# Redesigning an antibody against a PepSY domain-containing protein

The target is a PepSY domain-containing protein from Pseudomonadota.

Target sequence: MQLRHMLLAASTLSLATVAFAGPQCTDTPKTGWLTEEAMKQKIAADGYTIDKFKVTAGNCYEIYGKDKNGQKAEVYFNPVDGNVVKAKQG

Starting antibody Fv, with each chain numbered sequentially: VH: EVQLVQSGAEVKKPGSSVKVSCKASGGIFRYSFISWVRQAPGQGLEWMGVIIPFYGKANYAQKFQGRVTITADESTSTAYMELSSLRSEDTAVYYCARRALTYFGLAYWGQGTLVTVSS VL: NFMLTQPHSVSESPGKTVTISCTRSSGSISSSEVQWYQQRPGSAPTTVIYEYDKRPSGVPDRFSGSIDSSSNSASLTISGLKTEDEADYYCQSRDSKNNLYVFGGGTKLTVL

All structures and outcomes here are computed predictions, plausible but unchecked by experiment.

## Heavy Phe33 to Tyr and Arg99 to Leu; light Glu33 to Leu and Ser96 to Arg

With these four replacements, the antibody is predicted to bind far more weakly than the starting sequence, which remains the working design.

Originally, heavy Phe33 rests against target Ala44 and Ala45, and heavy Arg99 hydrogen-bonds to the target backbone at Ala44 and Tyr48. Light Glu33 forms a salt bridge with target Lys66, while light Ser96 meets target Asn69. Leucine side chains can supply neither the hydrogen bonds nor the bridge, a plausible cost, though the variant has no reliable modelled position to check.

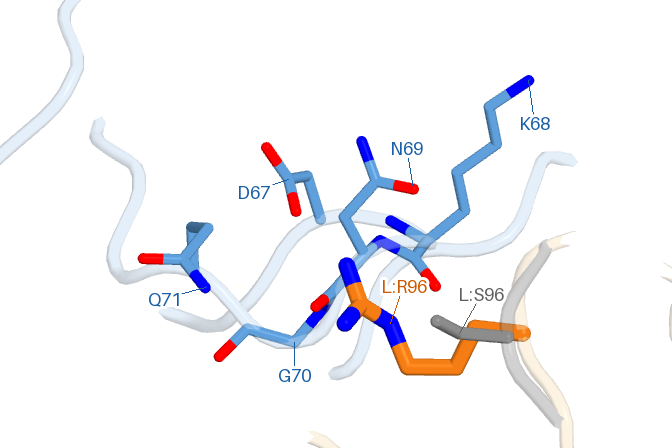
Light Ser96 to Arg, overlaid on the earlier pose near target Lys68 and Asn69, with the old side chain gray, the new one orange and target residues blue. Throughout, dashed lines are the polar contacts of just the one model drawn; the text goes by what most predictions agree on, which may be fewer bonds.

## Heavy Leu101 to Trp and Thr102 to Leu

Enlarging these neighbors in the third heavy-chain binding loop, CDR-H3, is predicted to weaken binding sharply. Heavy Leu101 lies against target Lys40 and Gln41 and shares a backbone-to-backbone hydrogen bond with target Ile50. Heavy Thr102 only grazes the surface. The new contacts are uncertain, but bulky tryptophan may push the two backbones apart.

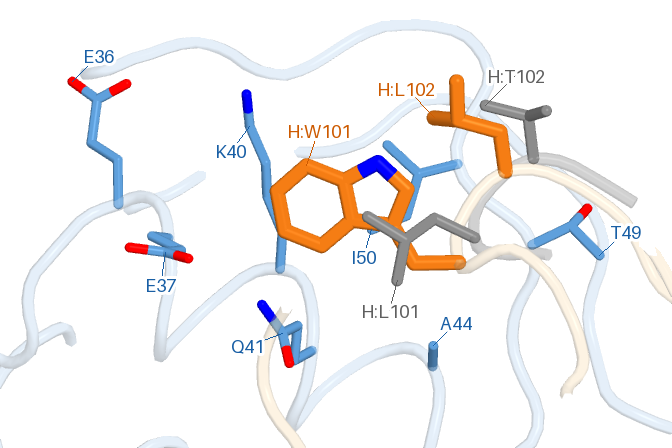
Heavy Leu101 to Trp and Thr102 to Leu, overlaid on the earlier pose beside target Lys40, Gln41 and Ile50.

## Light Glu33 to Arg and Arg94 to Tyr

This pair is computed to be strongly unfavorable. Arginine at light 33 puts a positive charge where glutamate attracted target Lys66. Tyrosine at light 94 removes the arginine that hydrogen-bonds to the backbone of target Lys68. Repulsion and a lost bond could both contribute, though no dependable bound arrangement emerges.

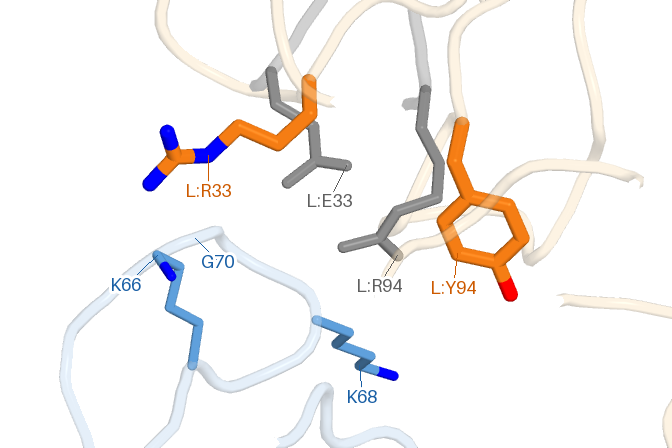
Light Glu33 to Arg and Arg94 to Tyr, with target Lys66, Lys68 and Gly70.

## Heavy Tyr31 to Phe; light Glu33 to Asp, Glu51 to Tyr and Arg94 to Tyr

The variant is predicted to bind much more weakly, and its placement is unclear.

In the working design, heavy Tyr31 covers target Gln41, Lys42 and Ala45, and phenylalanine would preserve its ring. Both light-chain glutamates pair with target Lys66. Replacing light Glu51 might ease repulsion from nearby target Asp51, but it sacrifices a salt bridge. Light Arg94's bond to the target backbone goes too, so several causes are possible.

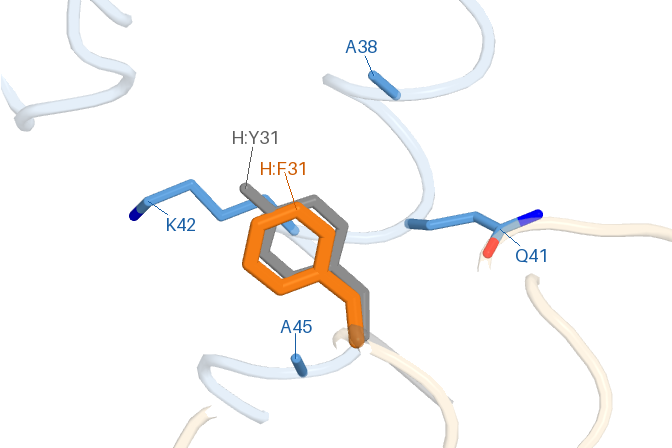
Heavy Tyr31 to Phe beside target Gln41, Lys42 and Ala45.

## Heavy Ile28 to Asn and Leu101 to Val

Together, these replacements are predicted to weaken binding greatly. Heavy Ile28 sits against target Glu37, Ala38 and Gln41, with a backbone hydrogen bond to Gln41. Polar asparagine may cover this patch poorly, while valine shortens the side chain at heavy 101. Without a trustworthy structure or separate tests, neither can take the blame.

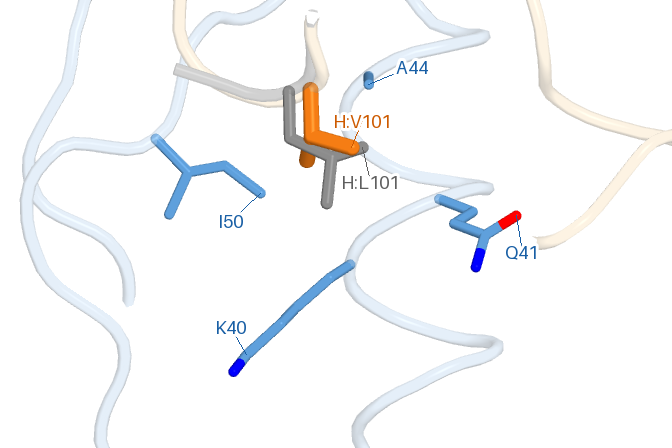
Heavy Leu101 to Val, overlaid on the earlier pose near target Lys40, Gln41, Ala44 and Ile50.

## Heavy Ile28 to Thr and Leu101 to Val

Pairing threonine with the same valine is computed to be unfavorable, though less severely. Threonine branches close to the backbone, as isoleucine does, and might retain some of the fit against target Ala38 and Gln41. That is a chemical inference, since this complex is also poorly defined.

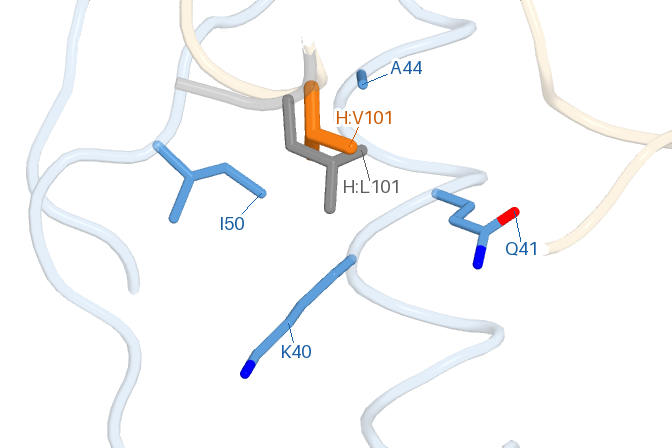
Heavy Leu101 to Val on the earlier pose, with target Gln41, Ala44 and Ile50.

## Heavy Ile28 to Ser and Leu101 to Val

The serine version is predicted to bind far more weakly than the working design, again without a reliable placement. Small, polar serine offers little of isoleucine's hydrophobic surface. All three polar replacements at heavy 28 come with heavy Val101, however, so their effects remain entangled.

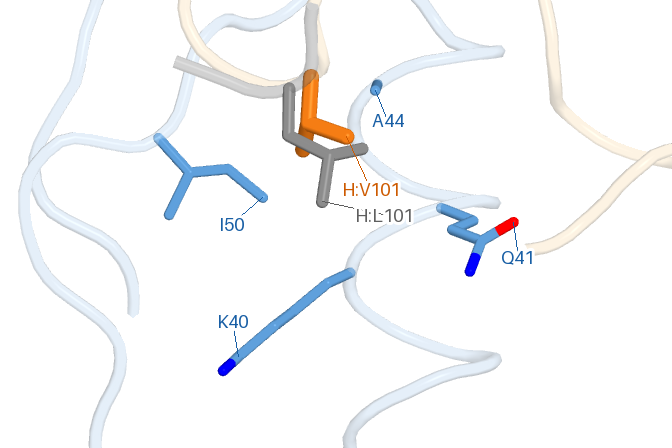
Target Lys40, Gln41 and Ile50 around heavy Leu101 to Val, shown on the earlier pose.

## Light Ser31 to Arg and Ser96 to Thr

These replacements leave predicted binding essentially unchanged, and neither is kept. Light Thr96 meets target Asn69 just as serine does. Light Arg31 brushes that same residue, where serine had no lasting contact, apparently adding too little to matter.

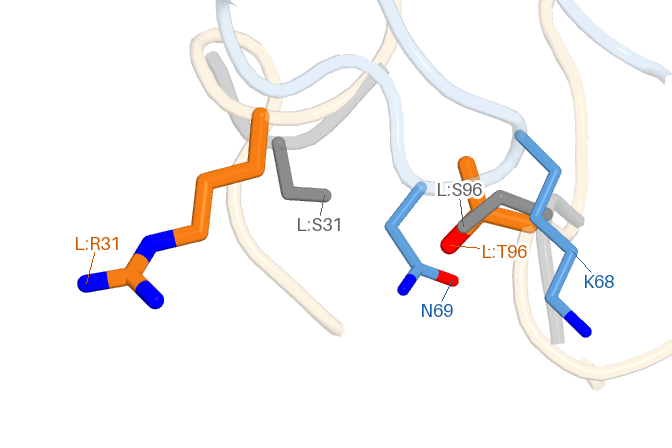
Light Ser31 to Arg and Ser96 to Thr near target Lys68 and Asn69.

## Heavy Ala100 to Ser, Leu101 to Val and Thr102 to Tyr; light Ser31 to Gly

This combination is predicted to bind more tightly, and all four replacements enter the working design.

Heavy Val101 keeps the backbone bond to target Ile50, while its packing shifts from target Lys40 and Gln41 to Gln41 and Ala44. Heavy Tyr102 settles against hydrophobic target Ile50, which threonine only skimmed. Heavy 100 and light 31 make no steady target contact before or after. Elsewhere, light Glu33 gains packing against target Lys66, and heavy Ile28 loses it against target Glu37.

A closer CDR-H3 fit could explain the gain, though no replacement is isolated. Valine's acceptability here suggests that losing heavy Ile28 hurt the earlier pairs.

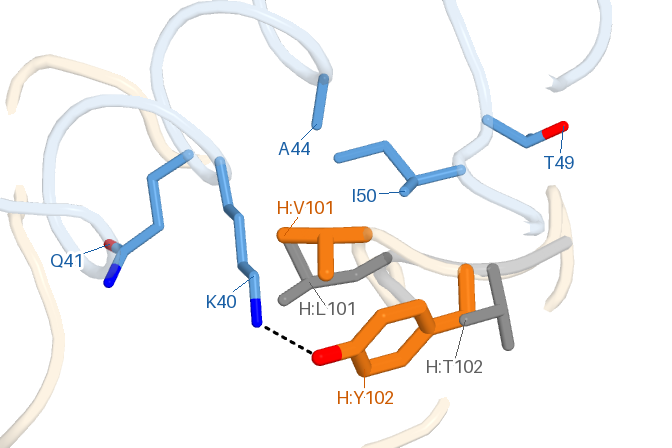
Heavy Leu101 to Val and Thr102 to Tyr, with target Gln41, Ala44 and Ile50.

## Heavy Ile28 to Thr, Phe33 to Glu and Tyr55 to Val; light Glu33 to Ala

Against the updated working design, this set is computed to be highly unfavorable, with no credible bound geometry.

Besides removing heavy Ile28, it puts a charge where heavy Phe33 covers target Ala44 and Ala45, whose methyl groups cannot compensate for stripping water from glutamate. It also removes heavy Tyr55's hydrogen bond to target Asp46 and light Glu33's bridge to target Lys66. Any of these could be costly.

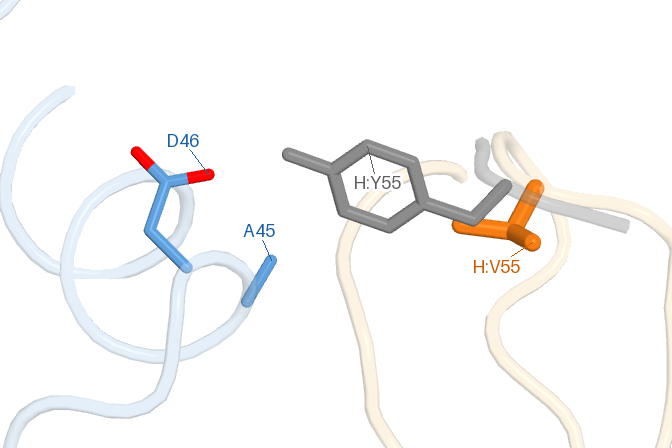
Heavy Tyr55 to Val, overlaid on the earlier pose beside target Ala45 and Asp46.

## Heavy Phe54 to Leu and Tyr102 to Thr; light Gly31 to Ser and Glu33 to Asp

The variant is predicted to bind about as tightly as the working design and is not adopted. Light Asp33 loses glutamate's packing against target Lys66 but preserves the salt bridge. Heavy Thr102 returns to a glancing contact around target Ile50, while heavy 54 and light 31 still lack steady contacts.

Two earlier replacements are reversed at no net cost. That hints that heavy Ser100 or Val101 matters more, unless the other changes compensate.

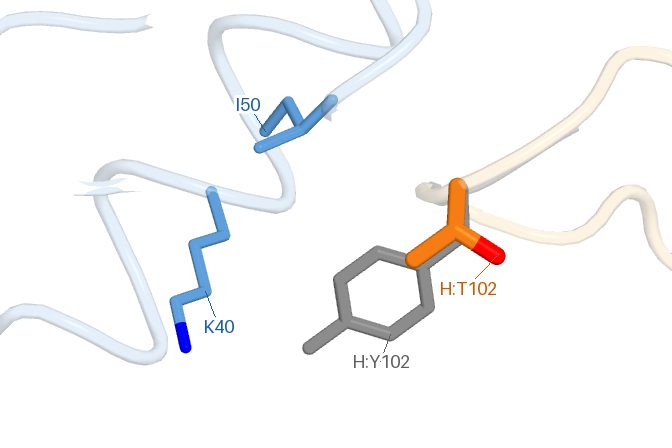
Heavy Tyr102 to Thr near target Lys40 and Ile50.

## Heavy Gly27 to Gln, Tyr31 to Lys, Arg99 to Thr and Phe104 to His

These four replacements are predicted to weaken binding severely. Heavy Gly27 hardly reaches the target, but the others have clear roles. Heavy Tyr31 covers the target helix around Lys42, heavy Arg99 contacts target Ala44 and bonds to the Tyr48 backbone, and heavy Phe104 leans on target Thr49.

The new geometry is unresolved. Lysine may repel target Lys42, and threonine is probably too short to replace arginine's bond.

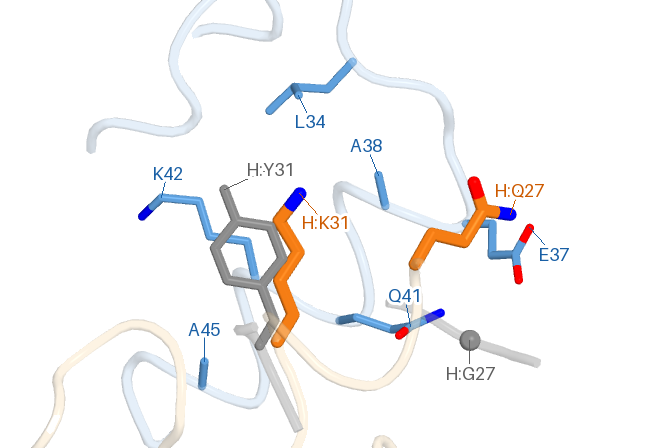
Heavy Gly27 to Gln and Tyr31 to Lys on the earlier pose, with target Glu37, Gln41 and Lys42.

## Heavy Gly27 to Leu and Phe54 to Leu

The two leucines are predicted to strengthen binding, and both join the working design. The contacts do not explain why. Heavy Leu27 only grazes target Gln41, where glycine grazed Glu37 and Gln41, and heavy 54 has no lasting contact either way. The model even loses heavy Arg99's packing against target Ala44, along with light Glu33's packing and salt bridge with target Lys66.

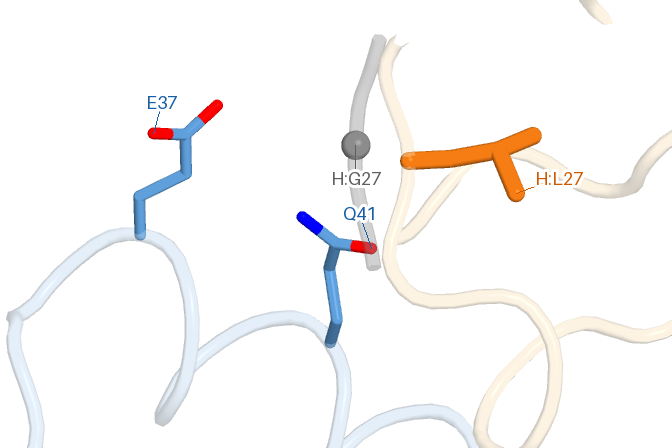
Heavy Gly27 to Leu beside target Glu37 and Gln41.

## Heavy Ile28 to Asn, Phe33 to Thr and Tyr55 to Ile; light Ser30 to Arg

This variant is predicted to bind much more weakly and cannot be placed reliably. In the working design, heavy Tyr55 now only skims target Ala45 and Asp46, and light Ser30 has no steady contact. Suspicion therefore falls on heavy Ile28 and Phe33, whose hydrophobic side chains against the target helix both give way to polar ones.

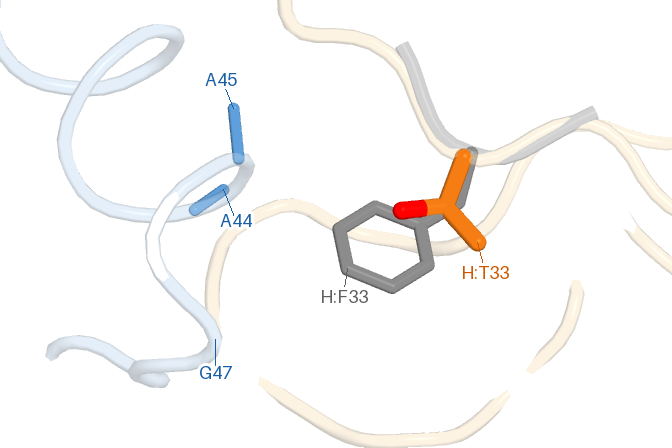
Heavy Phe33 to Thr, overlaid on the earlier pose near target Ala44 and Ala45.

## Light Asp53 to Asn and Ser96 to Asp

This pair is computed to be favorable and is carried into the working design. Light Asp96 rests against target Asn69 as serine did, and light 53 makes no steady contact in either form.

The gains appear elsewhere: heavy Phe104 reaches target Gly70, and light Glu33 recovers its bridge to target Lys66. Moving a negative charge may suit this lysine-bearing stretch, though neither replacement is tested alone.

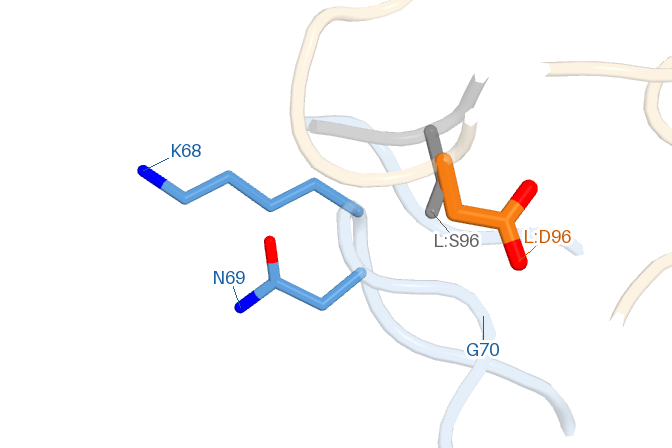
Light Ser96 to Asp with target Lys68, Asn69 and Gly70.

## Heavy Arg99 to Tyr; light Asp96 to Leu

Making both replacements is predicted to weaken binding dramatically, leaving the new contacts uncertain. Heavy Arg99 hydrogen-bonds to the backbone of target Tyr48, a geometry that a rigid tyrosine ring may not reproduce. Leucine at light 96 also offers target Asn69 a hydrophobic neighbor in place of a small polar one.

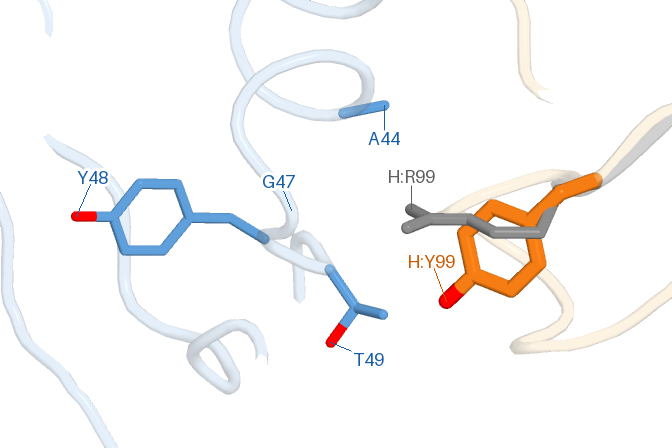
Heavy Arg99 to Tyr on the earlier pose, beside target Ala44, Gly47 and Tyr48.

## Heavy Ile28 to Leu and Tyr103 to Ser

The resulting antibody is predicted to bind more weakly, so the working design stands. Heavy Leu28 still lies against target Ala38 and Gln41 but loses the backbone hydrogen bond to Gln41. Heavy 103 only brushes target Thr49 in either form, while heavy Phe104 loses contact with target Gly70. Altered branching at heavy 28 could shift the backbone, or the missing ring could loosen CDR-H3.

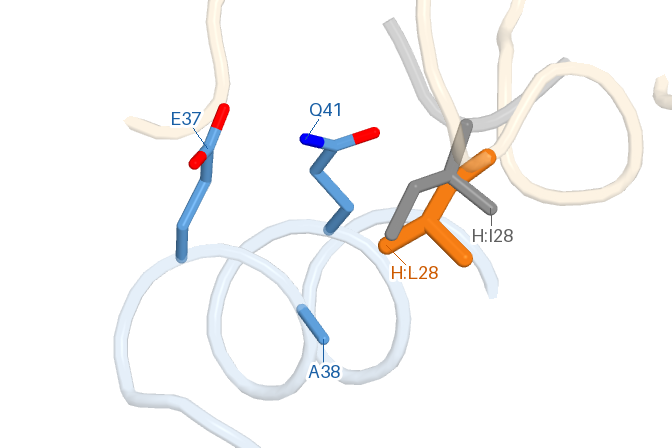
Heavy Ile28 to Leu near target Glu37, Ala38 and Gln41.

## The final design and what this target wants

The best design overall is: VH: EVQLVQSGAEVKKPGSSVKVSCKASGLIFRYSFISWVRQAPGQGLEWMGVIIPLYGKANYAQKFQGRVTITADESTSTAYMELSSLRSEDTAVYYCARRSVYYFGLAYWGQGTLVTVSS VL: NFMLTQPHSVSESPGKTVTISCTRSSGSISGSEVQWYQQRPGSAPTTVIYEYNKRPSGVPDRFSGSIDSSSNSASLTISGLKTEDEADYYCQSRDDKNNLYVFGGGTKLTVL

It carries heavy Gly27 to Leu, Phe54 to Leu, Ala100 to Ser, Leu101 to Val and Thr102 to Tyr, plus light Ser31 to Gly, Asp53 to Asn and Ser96 to Asp. It is predicted to bind far more tightly than the start, with moderate confidence in the interface. Its model also shows hydrogen bonds from heavy Arg98 to target Gln41 and from heavy Tyr102 to target Lys40.

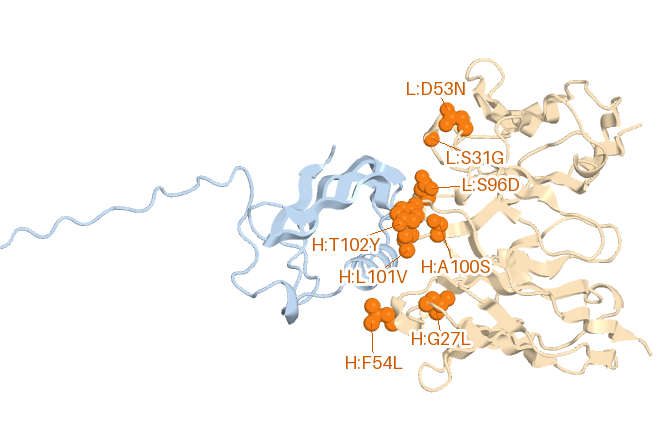
The final complex, with the target pale blue, the antibody pale orange and side chains that differ from the start as orange spheres.

Along the target helix from Ala38 to Ala45, the predictions favor hydrophobic and aromatic cover from heavy Ile28, Tyr31 and Phe33, with heavy Tyr55 bonding to target Asp46. In CDR-H3, they favor a long hydrogen-bond donor at heavy Arg99, a compact hydrophobic residue at heavy 101 whose backbone pairs with target Ile50, and heavy Phe104's ring against target Thr49. Heavy 102 appears to accept tyrosine or threonine.

On the light chain, they favor acidic residues at 33 and 51 facing target Lys66, arginine at 94 for the backbone of target Lys68, and a small polar or acidic residue at 96 beside target Asn69.

They disfavor variants that put polar residues at heavy 28 or 33, add bulk at heavy 101, remove the negative charge at light 33, or replace heavy Arg99 or light Arg94. Because every variant combines replacements, these patterns are better supported than any verdict on a single residue.